Substitutions in a minibinder modelled against an Enterobacterales glutaredoxin

A tryptophan, set beside a proline in a loop, is the most distinctive residue of the site on this glutaredoxin from Enterobacterales. The binder is an 81-residue miniprotein. Every structure here is computed, and every verdict on binding comes from a predicted interface, with nothing measured.

Target sequence: MQIFDKIKKQINNNHVILYMKGNPKNPQCGFSDRTVKIILFYKIKFTYIDVLKNPDIRKYLPKYANWPTFPQLWVNKELIGGYDILYTLHNNGQLKNILNFKNII

Starting binder sequence: EPTFRFLDPLSLEGALAAFEAMAEALVRVARRLEREIESGEVESDDPETEEQYRRFAENRLERYREEFERFLARRRARAAQ

Co-folded model of the target and the binder:
């Protein structure tokens, strides 16, 4: 399976998916740590991919997403952003609505 | 590619705040990436990676502006009904 097809399937099949360095119990970078803790606050179902254990994804997701850094949070097939965006949306009370977003059209 | 449809359920004030946050975060991402490349914390596979990442930030901001204008158009259309 070509790597872009693999990434597309992951994003399409998982309503909330977090690409991070490490895993939620053992994050391996400060931005991944802070990001996953924000997401865990909402107690929602989500999928994670540890890019340190998936070097093909680490190398090619930035090209697929046109976004060069980790973590990356994807919701309903759209890239929301990384820590900086999630922190701001969390603090202004908007992140809950975004995490529950469904494509109306 | 971003479509900003995840902003559609937000109030206008909330969507503006989210847009501003995303634009500010993009600047911080660009600065962080530059520092990480200079410090050797990020290995580059391509000879043009630093230039690609600089152009990425600028192109992404322009895309954000375009998609936010589309968001505003969708919102105006809903209000007119």

Initially, the binder's N-terminal loop lies against target Glu78, Ile80, Ile98 and Phe101. Its first helix crosses target Asp84, Ile85 and Thr88, and its second meets the loop bearing Trp67. Each mutant is made from, and compared with, the baseline, meaning the best design so far.

All told, the F56H mutant is predicted to bind the target more weakly. Phe56, in the binder's second helix, rests against target Asn66, Trp67 and Pro68, whereas the mutant cannot be placed reliably. Histidine is smaller and more polar, and probably covers the tryptophan and proline rings less well.

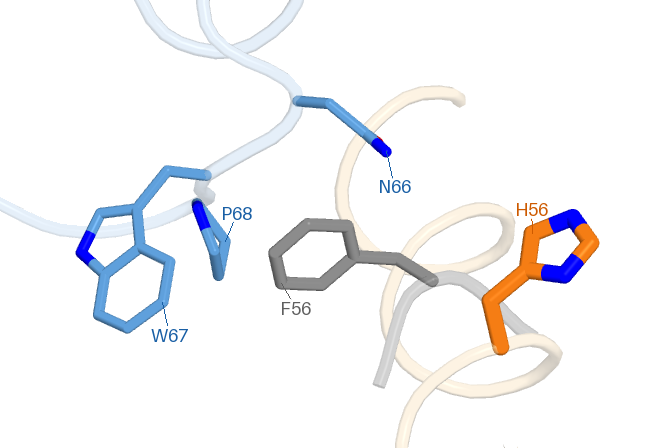
F56H beside target Asn66, Trp67 and Pro68, with the old side chain in gray, the new one in orange and target residues in blue. These views use one predicted model apiece and draw its polar contacts as dashes; the text counts only contacts that most of the models share.

With A17G, predicted binding comes out about equal to the baseline. Either residue at this position in the binder's first helix only grazes target Asn92, so the methyl group apparently contributes little.

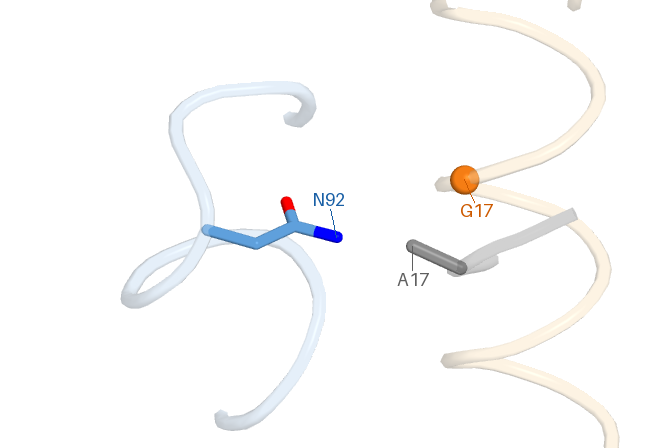
A17G beside target Asn92.

For F6V with F56N, predicted binding deteriorates sharply. Binder Phe6 normally reaches from the N-terminal loop to target Glu78, Ile80, Ile98 and Phe101, while Phe56 covers the Trp67 loop. The mutant has no dependable pose. Losing aromatic surface at both ends of the interface is a plausible cause, though the two contributions cannot be separated.

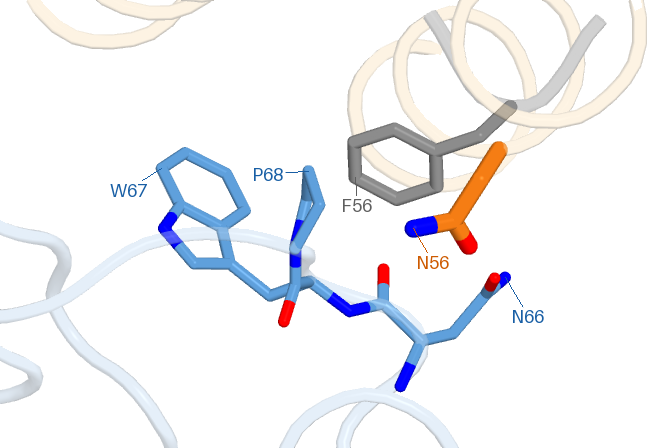
F56N, superposed on the baseline pose, with target Asn66, Trp67 and Pro68.

In terms of predicted binding, M22F leaves the binder on par with the baseline. Met22, in the first helix, contacts target Ile85, and phenylalanine reaches Ile80 as well. Binder Gln52 also gains a hydrogen bond to target Asn66. Either large nonpolar side chain seems to suit these isoleucines.

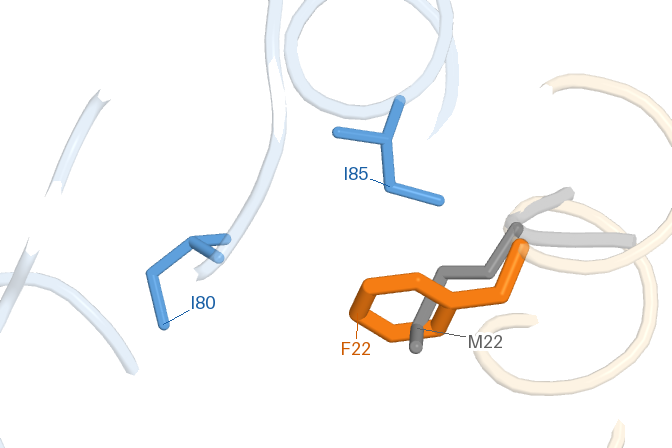
M22F with target Ile80 and Ile85.

F4V is probably a worse binder, according to the prediction. Phe4, in the binder's N-terminal loop, merely brushes target Glu78, yet the mutant's placement becomes uncertain. So slight a contact does not explain the result.

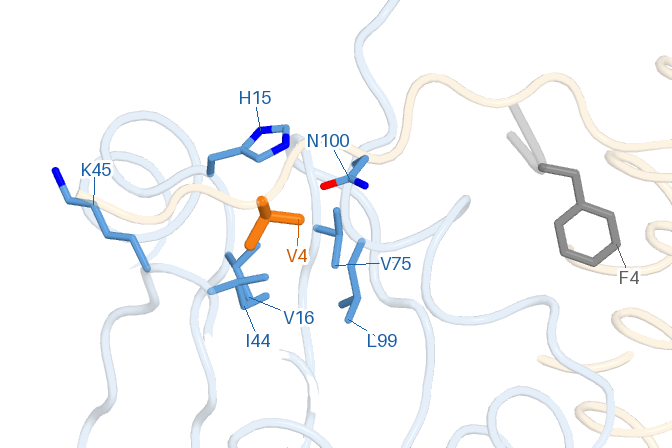
F4V, superposed on the baseline pose, with target residues including His15, Val16, Val75 and Leu99.

Overall, the mutant combining R28Q and Y53F is expected to bind far more weakly. In the baseline, Arg28 of the first helix forms a salt bridge with target Asp84, and Tyr53 of the second lies against target Pro68. The substitutions remove a positive charge and a hydroxyl, and no trustworthy pose emerges. Either loss, or both, could be responsible.

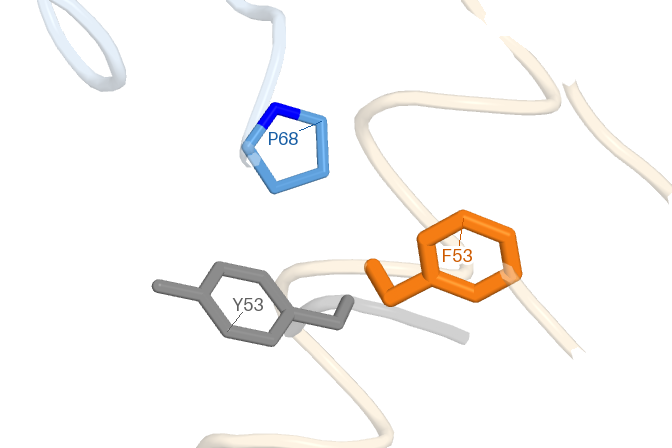
Y53F, superposed on the baseline pose, with target Pro68.

With R60E, computed binding is about level with the baseline. Arg60, in the binder's second helix, leans on target Trp67 and hydrogen-bonds to the Ala65 backbone. Glutamate instead hydrogen-bonds to target Asn66, and binder Glu43 gains a salt bridge with target Arg58. The new contacts may offset the old, allowing a charge reversal here.

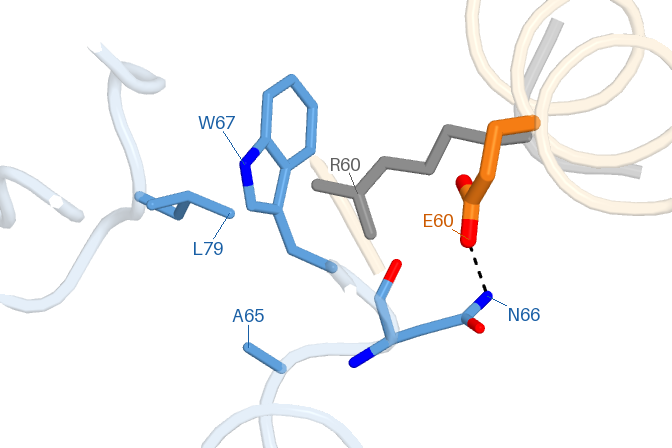
R60E with target Ala65, Asn66, Trp67 and Leu79.

When T3K, F6Y and R28Y are combined, predicted binding deteriorates greatly. Binder Thr3 only skims target Glu78, but Phe6 occupies the largely nonpolar patch around Ile80 and Ile98, and Arg28 pairs with Asp84. The mutant cannot be positioned with confidence. A hydroxyl in that patch or the missing charge could be costly, but no substitution is isolated.

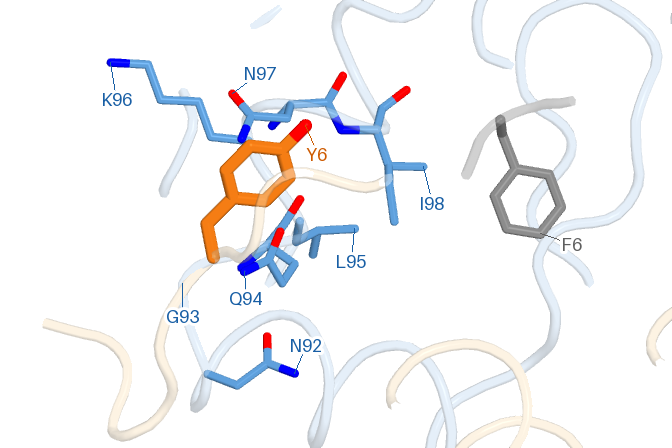
F6Y, superposed on the baseline pose, with target residues including Gln94, Asn97 and Ile98.

In terms of modelled binding, A25G makes the binder superior to the baseline. Ala25, in the first helix, presses against target Asp84 and Ile85, while glycine only lightly meets these and Thr88. Nearby, binder Ala21 gains a backbone hydrogen bond to target Thr88, and both Ala21 and Met22 reach target Leu89. Glycine usually destabilizes a helix, but removing the methyl may let these two helices settle closer. A25G is carried forward.

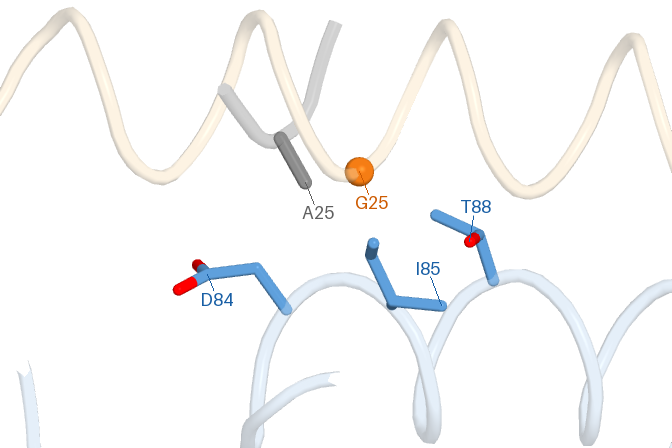
A25G with target Asp84, Ile85 and Thr88.

G14D is predicted to be a better binder. Gly14, early in the first helix, scarcely reaches target Gln94, whereas aspartate lies against it and forms a hydrogen bond. Binder Ala17 also gains contact with Gln94, although Leu33 leaves target Pro68. Pairing a carboxylate with the glutamine amide likely accounts for the gain. G14D joins the baseline.

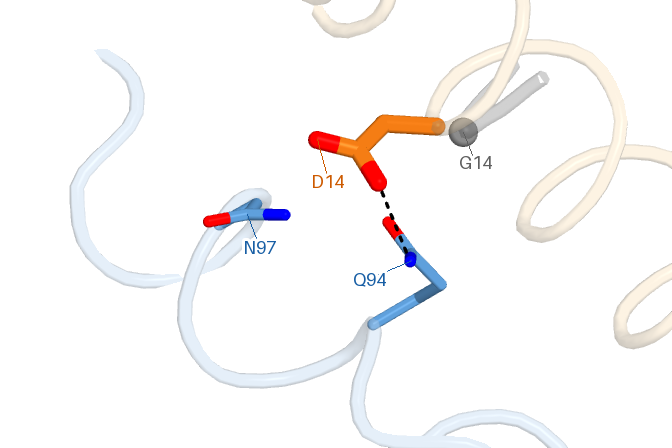
G14D with target Gln94 and Asn97.

On balance, the A17S mutant is predicted to bind no differently. Binder Ala17 already touches target Gln94 and hydrogen-bonds to Asn92 through its backbone. Serine keeps these contacts and adds a side-chain hydrogen bond to Asn92, which perhaps only replaces one with water. The baseline keeps alanine.

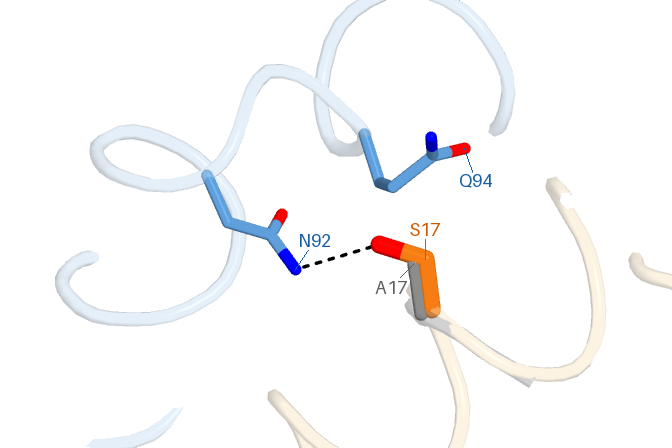
A17S with target Asn92 and Gln94.

With L10Y, predicted binding comes out weaker than for the baseline. Leu10, in the binder's N-terminal loop, contacts target Asn97. Tyrosine does too and adds a hydrogen bond to its backbone, while binder Ala21 reaches target Asn92. However, binder Asp14 loses its hold on target Gln94, suggesting that the larger ring disrupts a more valuable neighboring interaction.

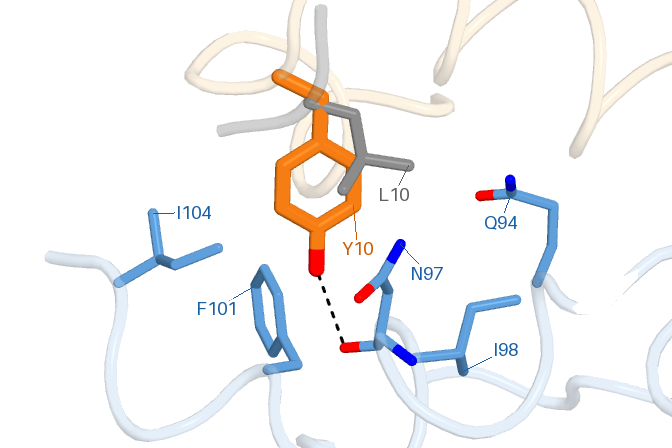
L10Y with target Gln94, Asn97, Ile98, Phe101 and Ile104.

For E36A, predicted binding holds steady. Neither residue at this position in the first helix makes lasting contact with the target, which fits the result. A new contact between binder Pro9 and target Ile104 brings no evident benefit.

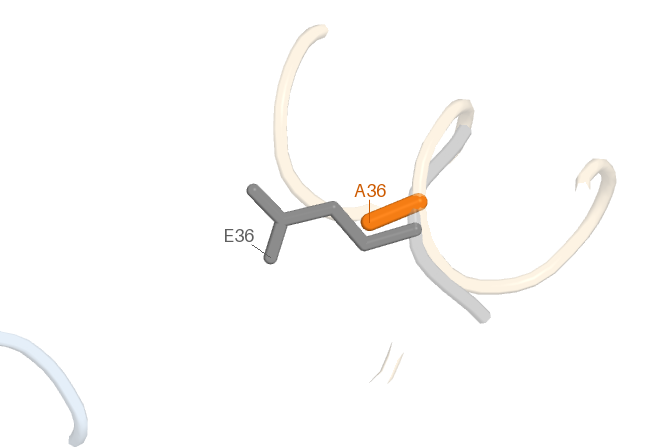
E36A, with no target residue close enough to be drawn.

As for modelled binding, Q52L leaves the binder comparable to the baseline. In this background, neither glutamine nor leucine at this position in the second helix consistently reaches the target, and the substitution is not retained.

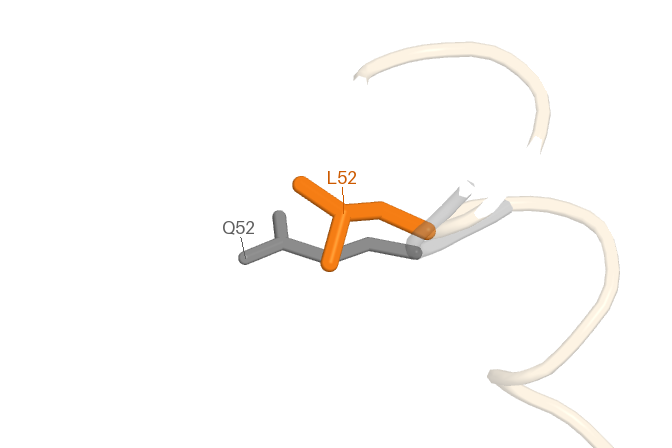
Q52L, with no target residue near enough to be shown.

The combination of P9D, G25Y and F56Y is predicted to be a far worse binder. In the baseline, binder Pro9 meets target Phe101, Gly25 faces the Asp84 helix, and Phe56 covers Trp67 and Pro68. The mutant's pose is unresolved. Tyrosine could crowd the narrow space at position 25, and the other substitutions add polar groups to nonpolar contacts, but their individual effects are unknown.

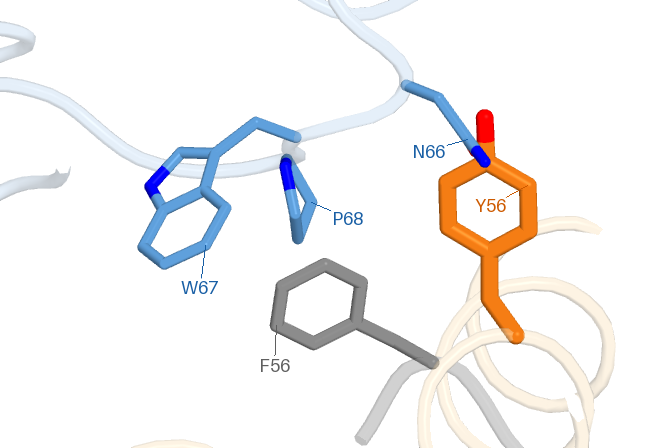
F56Y, superposed on the baseline pose, with target Asn66, Trp67 and Pro68.

All told, the E24L mutant is expected to bind no differently. Glutamate and leucine both lie against target Thr88 from the binder's first helix, so this contact apparently does not depend on charge.

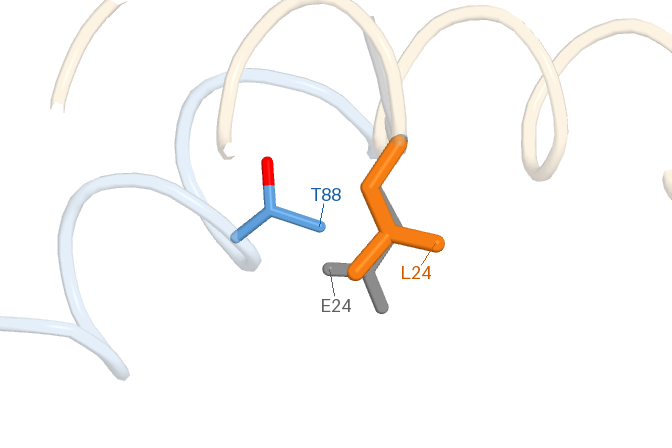
E24L with target Thr88.

With V29Q, L33V and Q52L together, predicted binding comes out stronger than for the baseline. In the binder's first helix, Gln29 keeps valine's contact with target Asp84 and adds a hydrogen bond to Thr69, while shortening Leu33 to valine largely withdraws it from Thr69. Leu52 now lies against target Pro62, Lys63 and Asn66.

Elsewhere, binder Arg5 gains a salt bridge with target Glu78, Leu7 meets target Ile98, and Tyr53 hydrogen-bonds to the target's Pro68 backbone. Binder Arg28 loses contact with target Tyr87, and Arg60 its bond to the target's Ala65 backbone. The smaller valine may make room for glutamine at Thr69. Q52L alone was neutral, so the gain seems to need at least one of its partners. All three are carried forward.

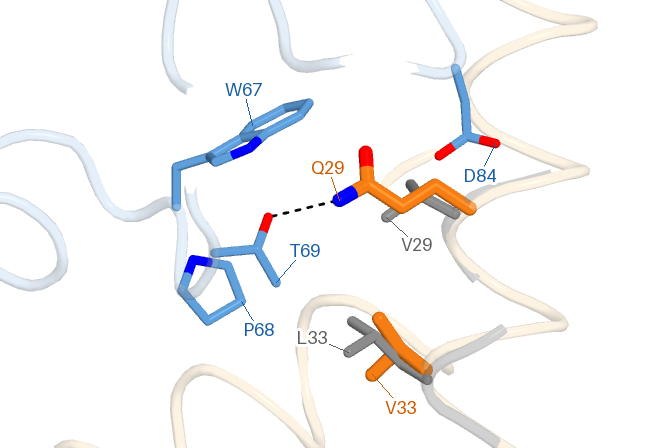
V29Q and L33V with target Trp67, Pro68, Thr69 and Asp84.

For A17S with V27M, predicted binding improves. Binder Ser17 stays against target Gln94 and hydrogen-bonds to Asn92 through its side chain, replacing alanine's backbone bond. Position 27, also in the first helix, makes no persistent target contact as valine or methionine. Binder Leu26 gains contact with target Ile85, while Arg28 stops resting against target Asp84. Since A17S was neutral in an earlier background, an indirect effect of methionine is possible but unproven. Both substitutions enter the baseline.

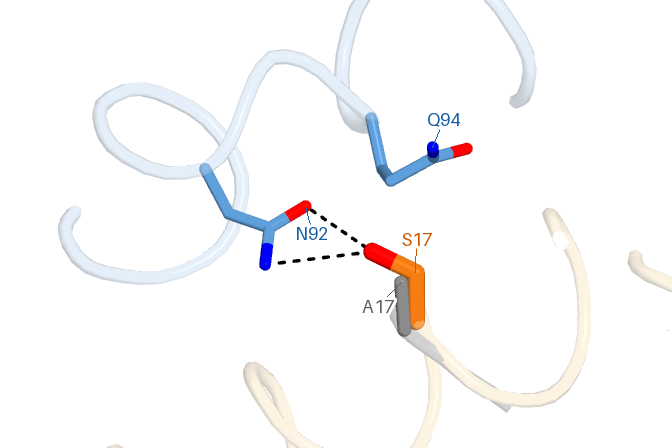
A17S with target Asn92 and Gln94.

In terms of predicted binding, M22D makes the binder far inferior to the baseline. Binder Met22 nestles against target Ile85 and Leu89, which the short aspartate hardly reaches. Binder Pro9 also loses target Phe101. Binder Arg28 regains contact with target Asp84, including a salt bridge, and with Tyr87, but this does not compensate. Given that phenylalanine was tolerated, the likely cause is replacing nonpolar bulk with a charge beside hydrophobic residues.

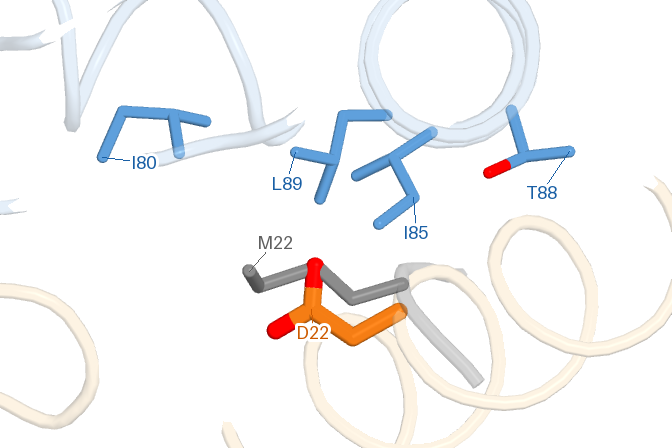
M22D with target Ile80, Ile85, Thr88 and Leu89.

The best design overall carries G14D, A17S, A25G, V27M, V29Q, L33V and Q52L. It is predicted to bind far more strongly than the starting design, and its interface is modelled with confidence.

Final binder sequence: EPTFRFLDPLSLEDALSAFEAMAEGLMRQARRVEREIESGEVESDDPETEELYRRFAENRLERYREEFERFLARRRARAAQ

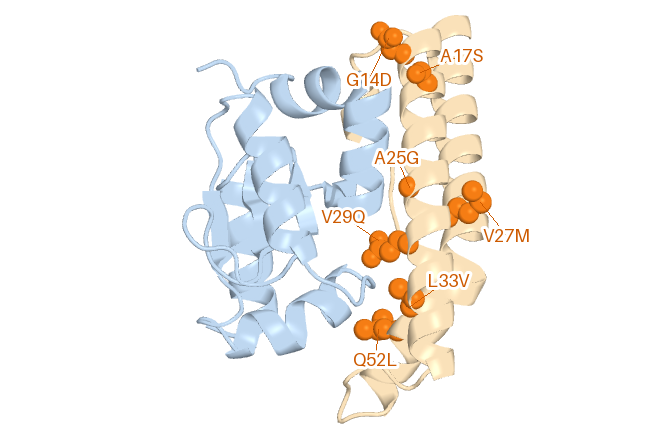
The final complex, with the target in pale blue, the binder in pale orange and side chains that differ from the start as orange spheres.

For this target, the predictions favor nonpolar cover on its hydrophobic patches. Phenylalanine at binder position 56 suits target Trp67 and Pro68, and methionine or phenylalanine at 22 suits the surface around Ile85. Phe6 contacts target Ile80 and Ile98 and seems worth keeping, although it was changed only alongside other residues. Glycine is favored at 25, where the helices approach closely.

Around these patches, the predictions favor well-placed polar partners, most clearly aspartate at binder position 14 for target Gln94. Gln29 for target Thr69, accompanied by Val33 and Leu52, and Ser17 for target Asn92, accompanied by Met27, are supported only as combinations. Binder positions 24, 36 and 60 tolerate the changes tried. The predictions argue against aspartate at 22, histidine at 56, valine at 4 and tyrosine at 10, where a new hydrogen bond comes with the loss of an existing one.